# Designing a minibinder against an OmpA-like domain

The target is the OmpA-like domain-containing protein from Leptolyngbya sp. 'hensonii'.

Target sequence: MLIWVGRLLLLTAGCGSAFLGGTLLAAVYPSEVATEPLVEKLFRLLPQPDPFRVTLPSDILFNDSQSLLRSGAQPILDSILPELQPYQKATIRIAAHTDDIGNSRDNSELSLRQALAIRQYLASRVKEGYHWVILGYGSSYPLTENTSNSNRQRNRRIEITIEPD

Starting binder sequence: MIKIRIVYRDKNGEEYSQIVLAEIVEVPPPPSKFASPEDQKFLTVRIEPSDTLEEIRAKLEALKERYKKEFGADFDYTIEE

Modelled complex:
């Protein structure tokens, strides 16, 4: 049972082999698909692509309190590049966070420079057509209390989100 | 791209800041729990390259009004560079 409507094929892969009878009839007759509002209504019921999200410890990308990428950061960042391949247009958010050591202004500036360094690396390796949002949150949004070295390490993080347009 | 520092206080008086470098200014809800801002809805406004400084300030003032309505909170901002 082969159903060819590009967006409907994405739904059947996501939902296993289950398929609605009305959608099947529309897929068998493509000329009717082009003219019938039923296909538009069924498309609105399809799940939309989820944004890709990854959280990376800052320490694997940067040395302590630095904004220059470590040599070990390149293969990690290269592993994100395939997530961009399917999209002609996307918004890429790079948000950097620190622990609470130091003052708020310095932490915001450091995290902004870290996010910018990641943007500069990725942007040199991708096609045009992406919008970039660079955020330096400093210590403003901790995941946990900054009461132990382990907790501070969890707060030192980079969050990268790829949202298709 | 324009650089904007955003500063706000929570209900306990704790001060928080962030710096945005983008054509899209995004402001998360005030911190009230340990949660990543990436899991929350932002209020956004687009800054156009043709916007004058006064137009940018007007957009940010309108964003502050929406922020008060949505979150019951306020923020201050400084346009840098």
């Amino acid at each position: 049972m082969l159903i060819w409507v590009g967006r409907l094929l994405l739904l059947t892969a996501g939902c296993g082999s289950a398929f609605l009878g009305g959608t099947l009839l529309a897929a068998v007759y493509p000329s009717e698909v082009a003219t019938e509002p039923l296909v538009e209504k069924l498309f609105r019921l399809l799940p939309q692509p989820d944004p890709f999200r990854v959280t990376l410890p800052s320490d694997i990308l940067f040395n302590d309190s630095q904004s220059l990428l470590r040599s070990g950061a390149q293969p990690i960042l290269d592993s994100i590049l395939p997530e961009l391949q399917p999209y002609q247009k996307a918004t890429i958010r790079i948000a950097a966070h620190t622990d609470d050591i130091g003052n708020s202004r310095d932490n915001s500036e450091l995290s902004l420079r870290q996010a910018l360094a990641i943007r500069q690396y990725l942007a040199s390796r991708v096609k045009e057509g992406y919008h970039w949002v660079i955020l330096g949150y400093g210590s403003s949004y901790p995941l946990t209390e900054n009461t132990s070295n382990s907790n501070r390490q969890r707060n030192r993080r980079i969050e990268i989100t790829i949202e298709p347009d | 791209m324009i650089k904007i520092r955003i500063v706000y206080r929570d209900k306990n008086g704790e001060e928080y800041s962030q710096i945005v470098l983008a054509e899209i200014v995004e402001v998360p809800p005030p911190p009230s729990k340990f949660a990543s801002p990436e899991d929350q809805k932002f209020l956004t406004v687009r800054i156009e390259p043709s916007d004058t400084l006064e137009e940018i300030r007007a957009k940010l003032e309108a964003l502050k009004e929406r922020y008060k309505k949505e979150f019951g909170a306020d923020f201050d901002y400084t346009i840098e560079e």

All structures and binding effects here are computed predictions that only experiments could confirm.

## Strands and loops of the binder

Trial 1 makes the edit I19L in the binder's second strand. The starting design, which is the first baseline, has no reliable placement on the target, so no contacts can be assigned to Ile19. Predicted binding is essentially unchanged, and the edit is dropped. Shifting the branch point of this side chain is not enough to define a binding mode.

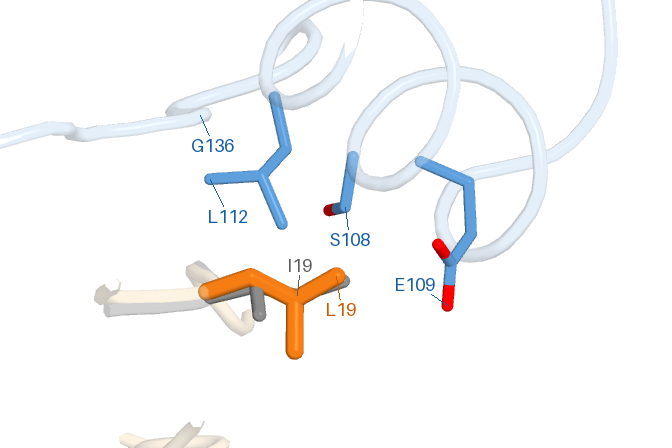
Binder edit I19L, with the old side chain in gray, the new one in orange, and target Ser108, Glu109, Leu112 and Gly136 in blue. Only one of the repeated predictions is pictured each time, with dashes for its possible hydrogen bonds; the text follows the consensus of the predictions, so the two can differ.

Trial 2, P28F, replaces a binder loop proline, also without known partners, with an aromatic residue. The variant ranks below the baseline. Its position remains uncertain, so contacts cannot explain the drop, although losing proline may loosen the loop.

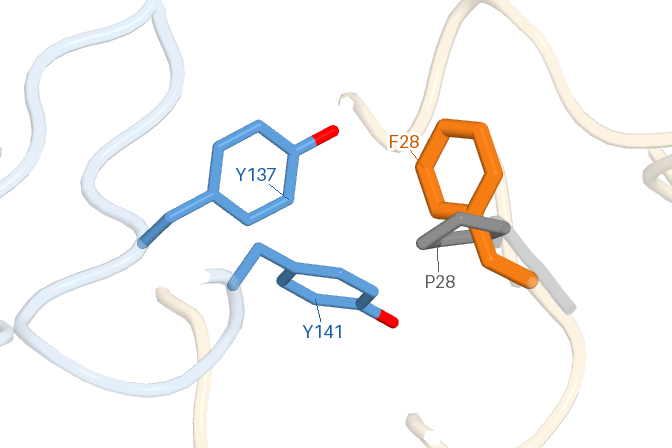
Binder edit P28F with target Tyr137 and Tyr141.

In trial 3, S36L exchanges a small polar loop residue with no assigned contacts for a hydrophobic one. The edit is predicted to weaken binding. No dependable complex emerges to show why.

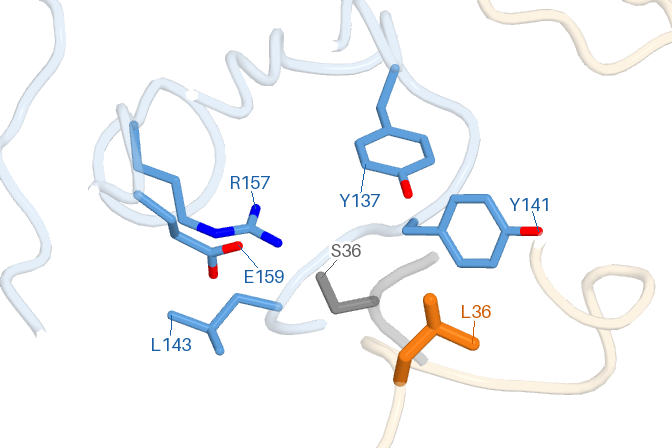
Binder edit S36L with target Tyr137, Tyr141, Leu143, Arg157 and Glu159.

Trial 4 makes the same exchange in the second strand, S17L, where the serine's partners are likewise unknown. The variant scores about level with the baseline and is set aside. The added hydrophobic surface does not settle how the binder docks.

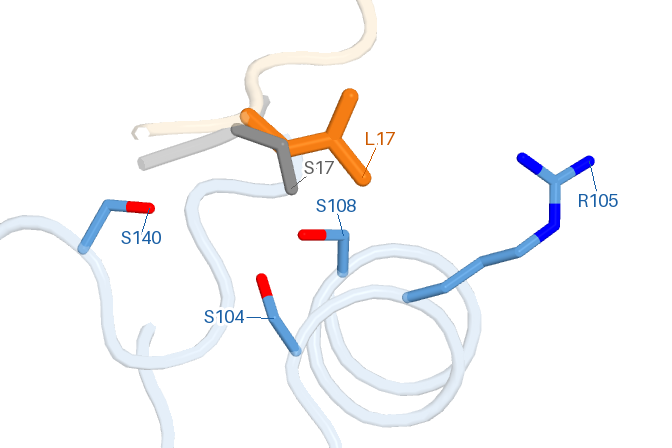
Binder edit S17L with target Ser104, Arg105, Ser108 and Ser140.

Trial 5, P29I, replaces the proline next to binder Pro28, again without known contacts. Predicted binding is reduced, and the placement stays unresolved. Both prolines may help to shape this loop, though no contact evidence supports that inference.

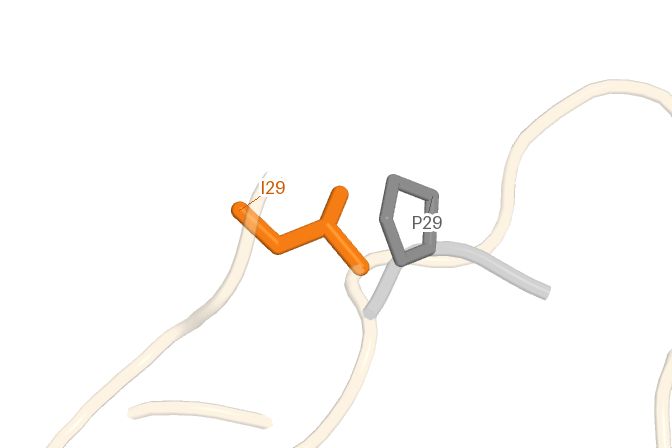
Binder edit P29I, with no target residue near enough to be drawn.

Trial 6 combines F42Y, which adds a hydroxyl to a loop aromatic, with E80K, which reverses a charge in the fifth strand. Neither original residue has defined partners. The pair leaves predicted binding about the same and is not retained. The complex is still uncertain, and the separate effects are unknown.

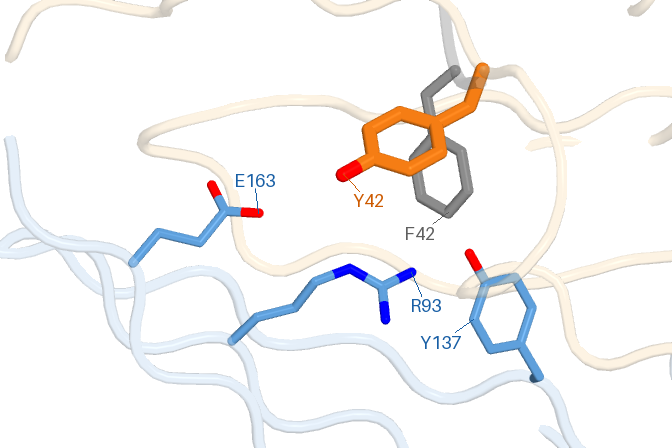
Binder edit F42Y with target Arg93, Tyr137 and Glu163.

Trial 7 combines I19L with E26A in the third strand, two positions without assigned contacts. Predicted binding is improved, and both edits enter the baseline. The binder now docks in a well-defined way. Its Leu19 lies against Ser108, Glu109 and Leu112 of a target helix and forms a backbone-to-backbone hydrogen bond with Gly136 of a target strand. Binder Ala26 only grazes target Val133 and Leu135.

Because I19L alone makes no clear difference, E26A appears necessary for this gain, although it is not tested by itself. A plausible reason is that glutamate is costly to strip of water beside these hydrophobic target residues.

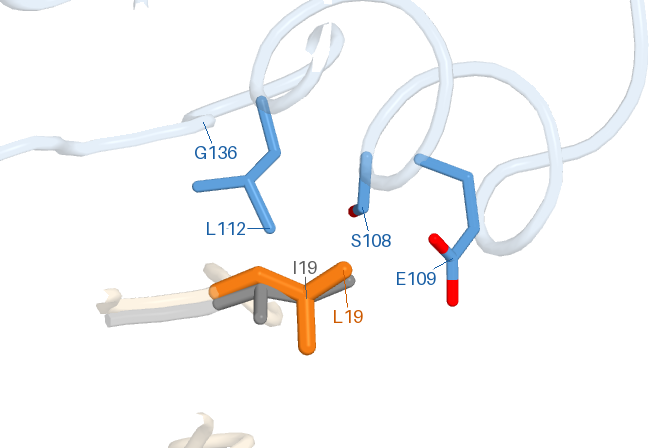
Binder edit I19L beside target Ser108, Glu109, Leu112 and Gly136.

## The binder loop facing target Arg93

Trial 8 makes two loop edits, F34Q and E38Q. Binder Phe34 rests on the target loop from Pro142 to Glu145. Binder Glu38 forms a salt bridge with target Arg93, a hydrogen bond with Thr161 and a backbone hydrogen bond to Arg53, while lying near the like-charged Glu159.

The modelled interaction gets much weaker, and the binder can no longer be placed reliably. Losing an aromatic surface, a salt bridge or both could be responsible, since the trial does not separate them.

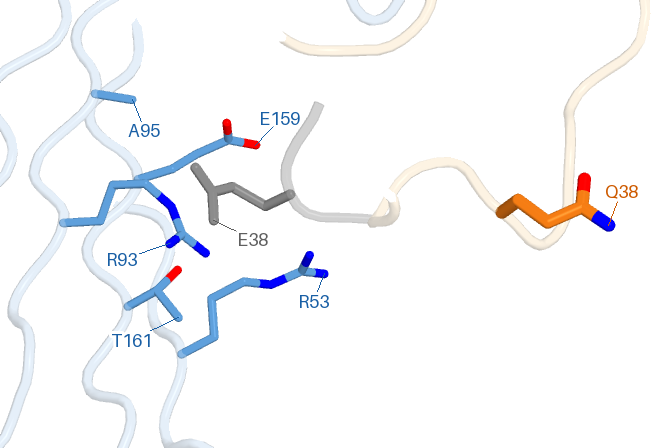
Binder edit E38Q, overlaid on the earlier design's pose, with target Arg53, Arg93, Ala95, Glu159 and Thr161.

Trial 9, F42L, changes a loop phenylalanine that leans on target Arg93. The variant ranks far higher and becomes the baseline. Leu42 keeps the contact with Arg93, while binder Leu21 and Ala26 settle against target Ile134 and Leu135, respectively. The smaller side chain may let the binder's strands seat more closely. This fits the lack of gain with bulky tyrosine in trial 6, although that variant has a different background and a second edit.

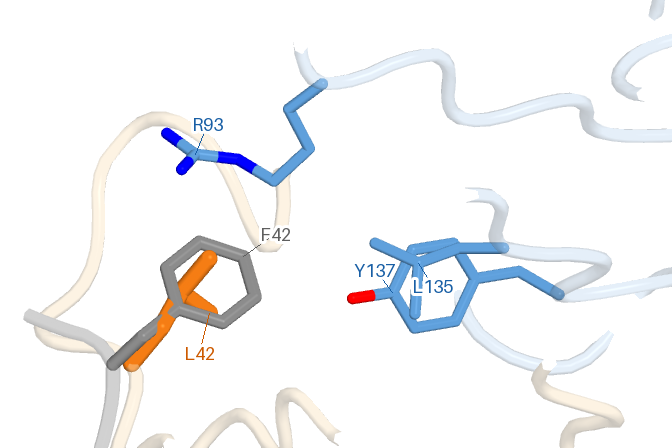
Binder edit F42L with target Arg93, Leu135 and Tyr137.

## The binder's second and third strands

Trial 10, L19K, puts a positive charge where leucine touches target Ser108, Glu109 and Leu112. Predicted binding is sharply reduced. Lys19 retains those contacts and the backbone bond to Gly136, and even adds a salt bridge with Glu109. Elsewhere, binder Ser17 and Glu23 gain hydrogen bonds, but Leu21 loses its packing against target Ile134, and Glu23 its salt bridge with target Arg119. The new ion pair probably cannot repay the cost of placing a charge in a site suited to leucine.

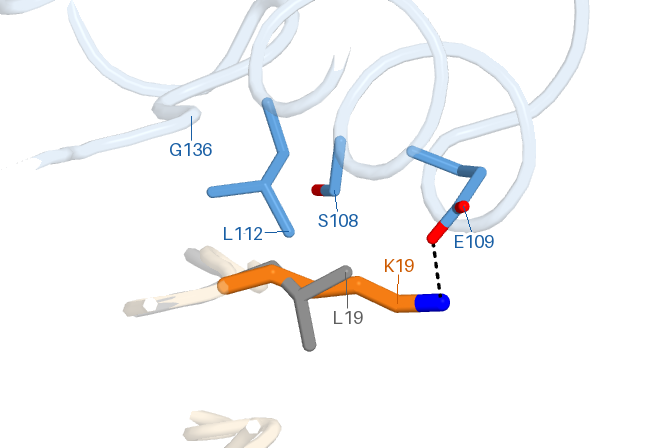
Binder edit L19K with target Ser108, Glu109, Leu112 and Gly136.

In trial 11, A26F enlarges the alanine that sits against target Leu135. The variant scores below the baseline. Phe26 reaches target Arg93 and Val133 instead, and binder Ala22 also meets Val133. However, binder Leu21 and Glu38 lose their packing against target Ile134 and Arg93, and the salt bridge to target Arg119 disappears. The ring seems to displace its neighbours. Together with trial 7, this suggests that position 26 suits a small, uncharged residue.

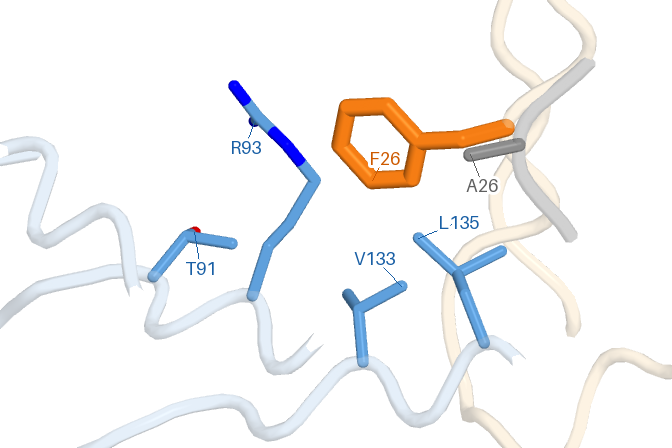
Binder edit A26F with target Thr91, Arg93, Val133 and Leu135.

## The target's Tyr141 loop and adjoining helix and strand

Trial 12, P31M, replaces a binder loop proline that touches target Tyr141. The edit is predicted to strengthen binding greatly and is carried forward. Met31 still contacts Tyr141, now joined by binder Tyr16, and binder Glu38 gains a hydrogen bond to target His97. In exchange, hydrogen bonds from binder Ser17 to target Ser104 and from the Pro29 backbone to Tyr141 are lost, as is the packing of Ala26 against target Leu135. A flexible hydrophobic side chain and a freer backbone may let the binder fit better around the tyrosine ring.

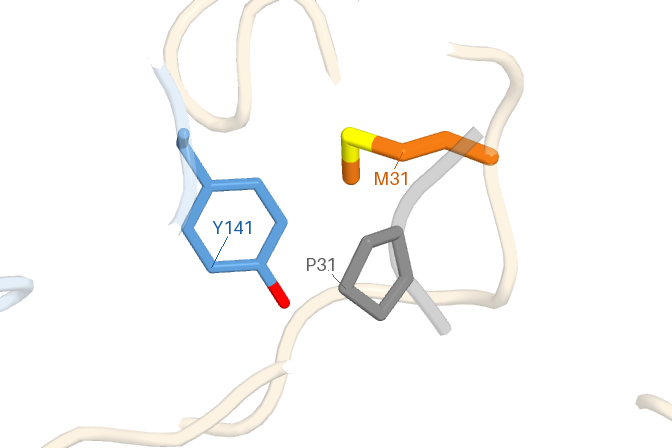
Binder edit P31M with target Tyr141, the old binder overlaid on the new pose.

Trial 13 pairs R5L in the first strand with F34M in the loop. Binder Arg5 forms a salt bridge with target Glu109 and a hydrogen bond with Ser108, while lying against the like-charged Arg105. Binder Phe34 covers target Pro142 to Glu145.

This variant ranks lower than the baseline. Leu5 makes no lasting contact with the target, and Met34 keeps most of the loop contacts but misses Leu143. Among other shifts, binder Leu21 gains contact with target Leu112 and loses its backbone hydrogen bond with Ile134. Either the missing polar bonds or the missing ring could explain the decline.

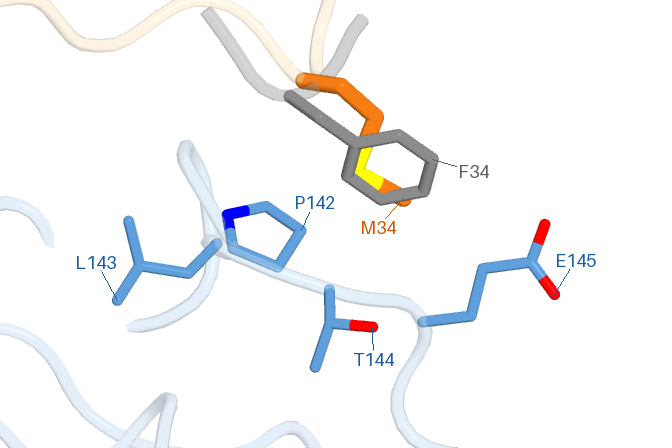
Binder edit F34M with target Pro142, Leu143, Thr144 and Glu145.

Trial 14, L19D, places a short acidic side chain where leucine meets target Ser108, Glu109 and Leu112. The modelled interaction gets far weaker. Asp19 hydrogen-bonds to Ser108 and keeps the Leu112 contact and the backbone bond to Gly136. Binder Tyr8 gains contacts with target Tyr141, but Met1 leaves target Leu116, and Pro28 leaves target Tyr137 and Tyr141. Repulsion from Glu109 may contribute, but since lysine also fares badly, lost hydrophobic character is the likelier shared cause.

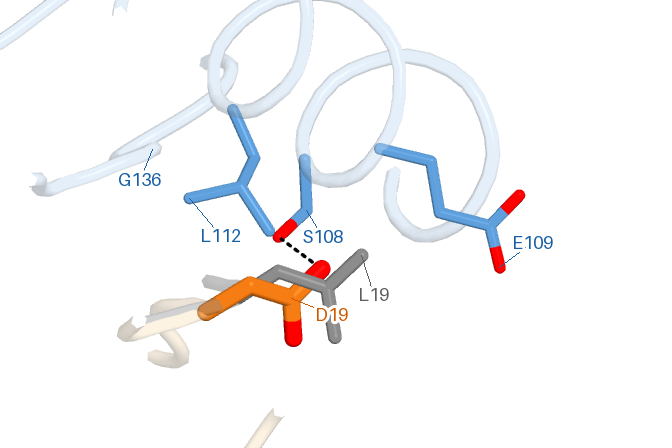
Binder edit L19D with target Ser108, Glu109, Leu112 and Gly136.

Trial 15, I24W, enlarges a third-strand residue that contacts target His131 and Val133. Predicted binding is reduced. Trp24 touches the same residues, and binder Leu21 gains contact with target Leu112, so the contacts do not explain the result. The indole may simply fit less comfortably than isoleucine.

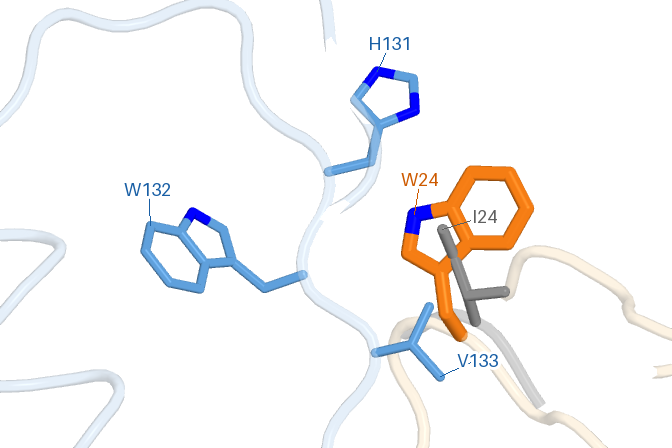
Binder edit I24W with target His131, Trp132 and Val133.

## The whole interface

The best design is the baseline from trial 12, which carries I19L, E26A, P31M and F42L. It ranks far above the starting design, and its interface is predicted with confidence.

Final binder sequence: MIKIRIVYRDKNGEEYSQLVLAEIVAVPPPMSKFASPEDQKLLTVRIEPSDTLEEIRAKLEALKERYKKEFGADFDYTIEE

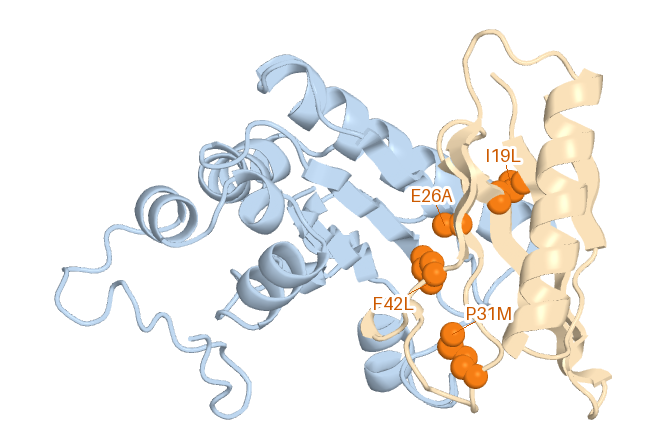
The final complex, with the target in pale blue, the binder in pale orange and the side chains changed by I19L, E26A, P31M and F42L as orange spheres.

The predictions favor a binder whose second strand pairs with the target backbone, through binder residues 19 and 21 and target Gly136 and Ile134. Position 19 does best with a hydrophobic side chain such as leucine against the target helix. Along the target strand, compact residues are preferred, with isoleucine at binder position 24 and alanine at 26. Salt bridges line the helix, from binder Lys3 and Arg5 to target Glu109, from Glu23 to target Arg119 and from Glu80 to target Arg105, although none is tested in isolation.

In the binder loop, the predictions favor methionine at 31 against target Tyr141 and leucine at 42 against target Arg93, the clearest gains from single edits. They also support keeping binder Phe34 on the target's Pro142 to Glu145 loop and Glu38 near target Arg53 and His97, though that evidence comes from paired edits.

The predictions disfavor a charge of either sign at binder position 19, large aromatics at 24 or 26, and probably glutamate at 26. Replacing binder Pro28 or Pro29 is also unfavorable, at least with the residues tried in the starting design. An extra salt bridge or a larger side chain is no guarantee of better predicted binding, so each edit should be judged by how the whole binder sits on the target.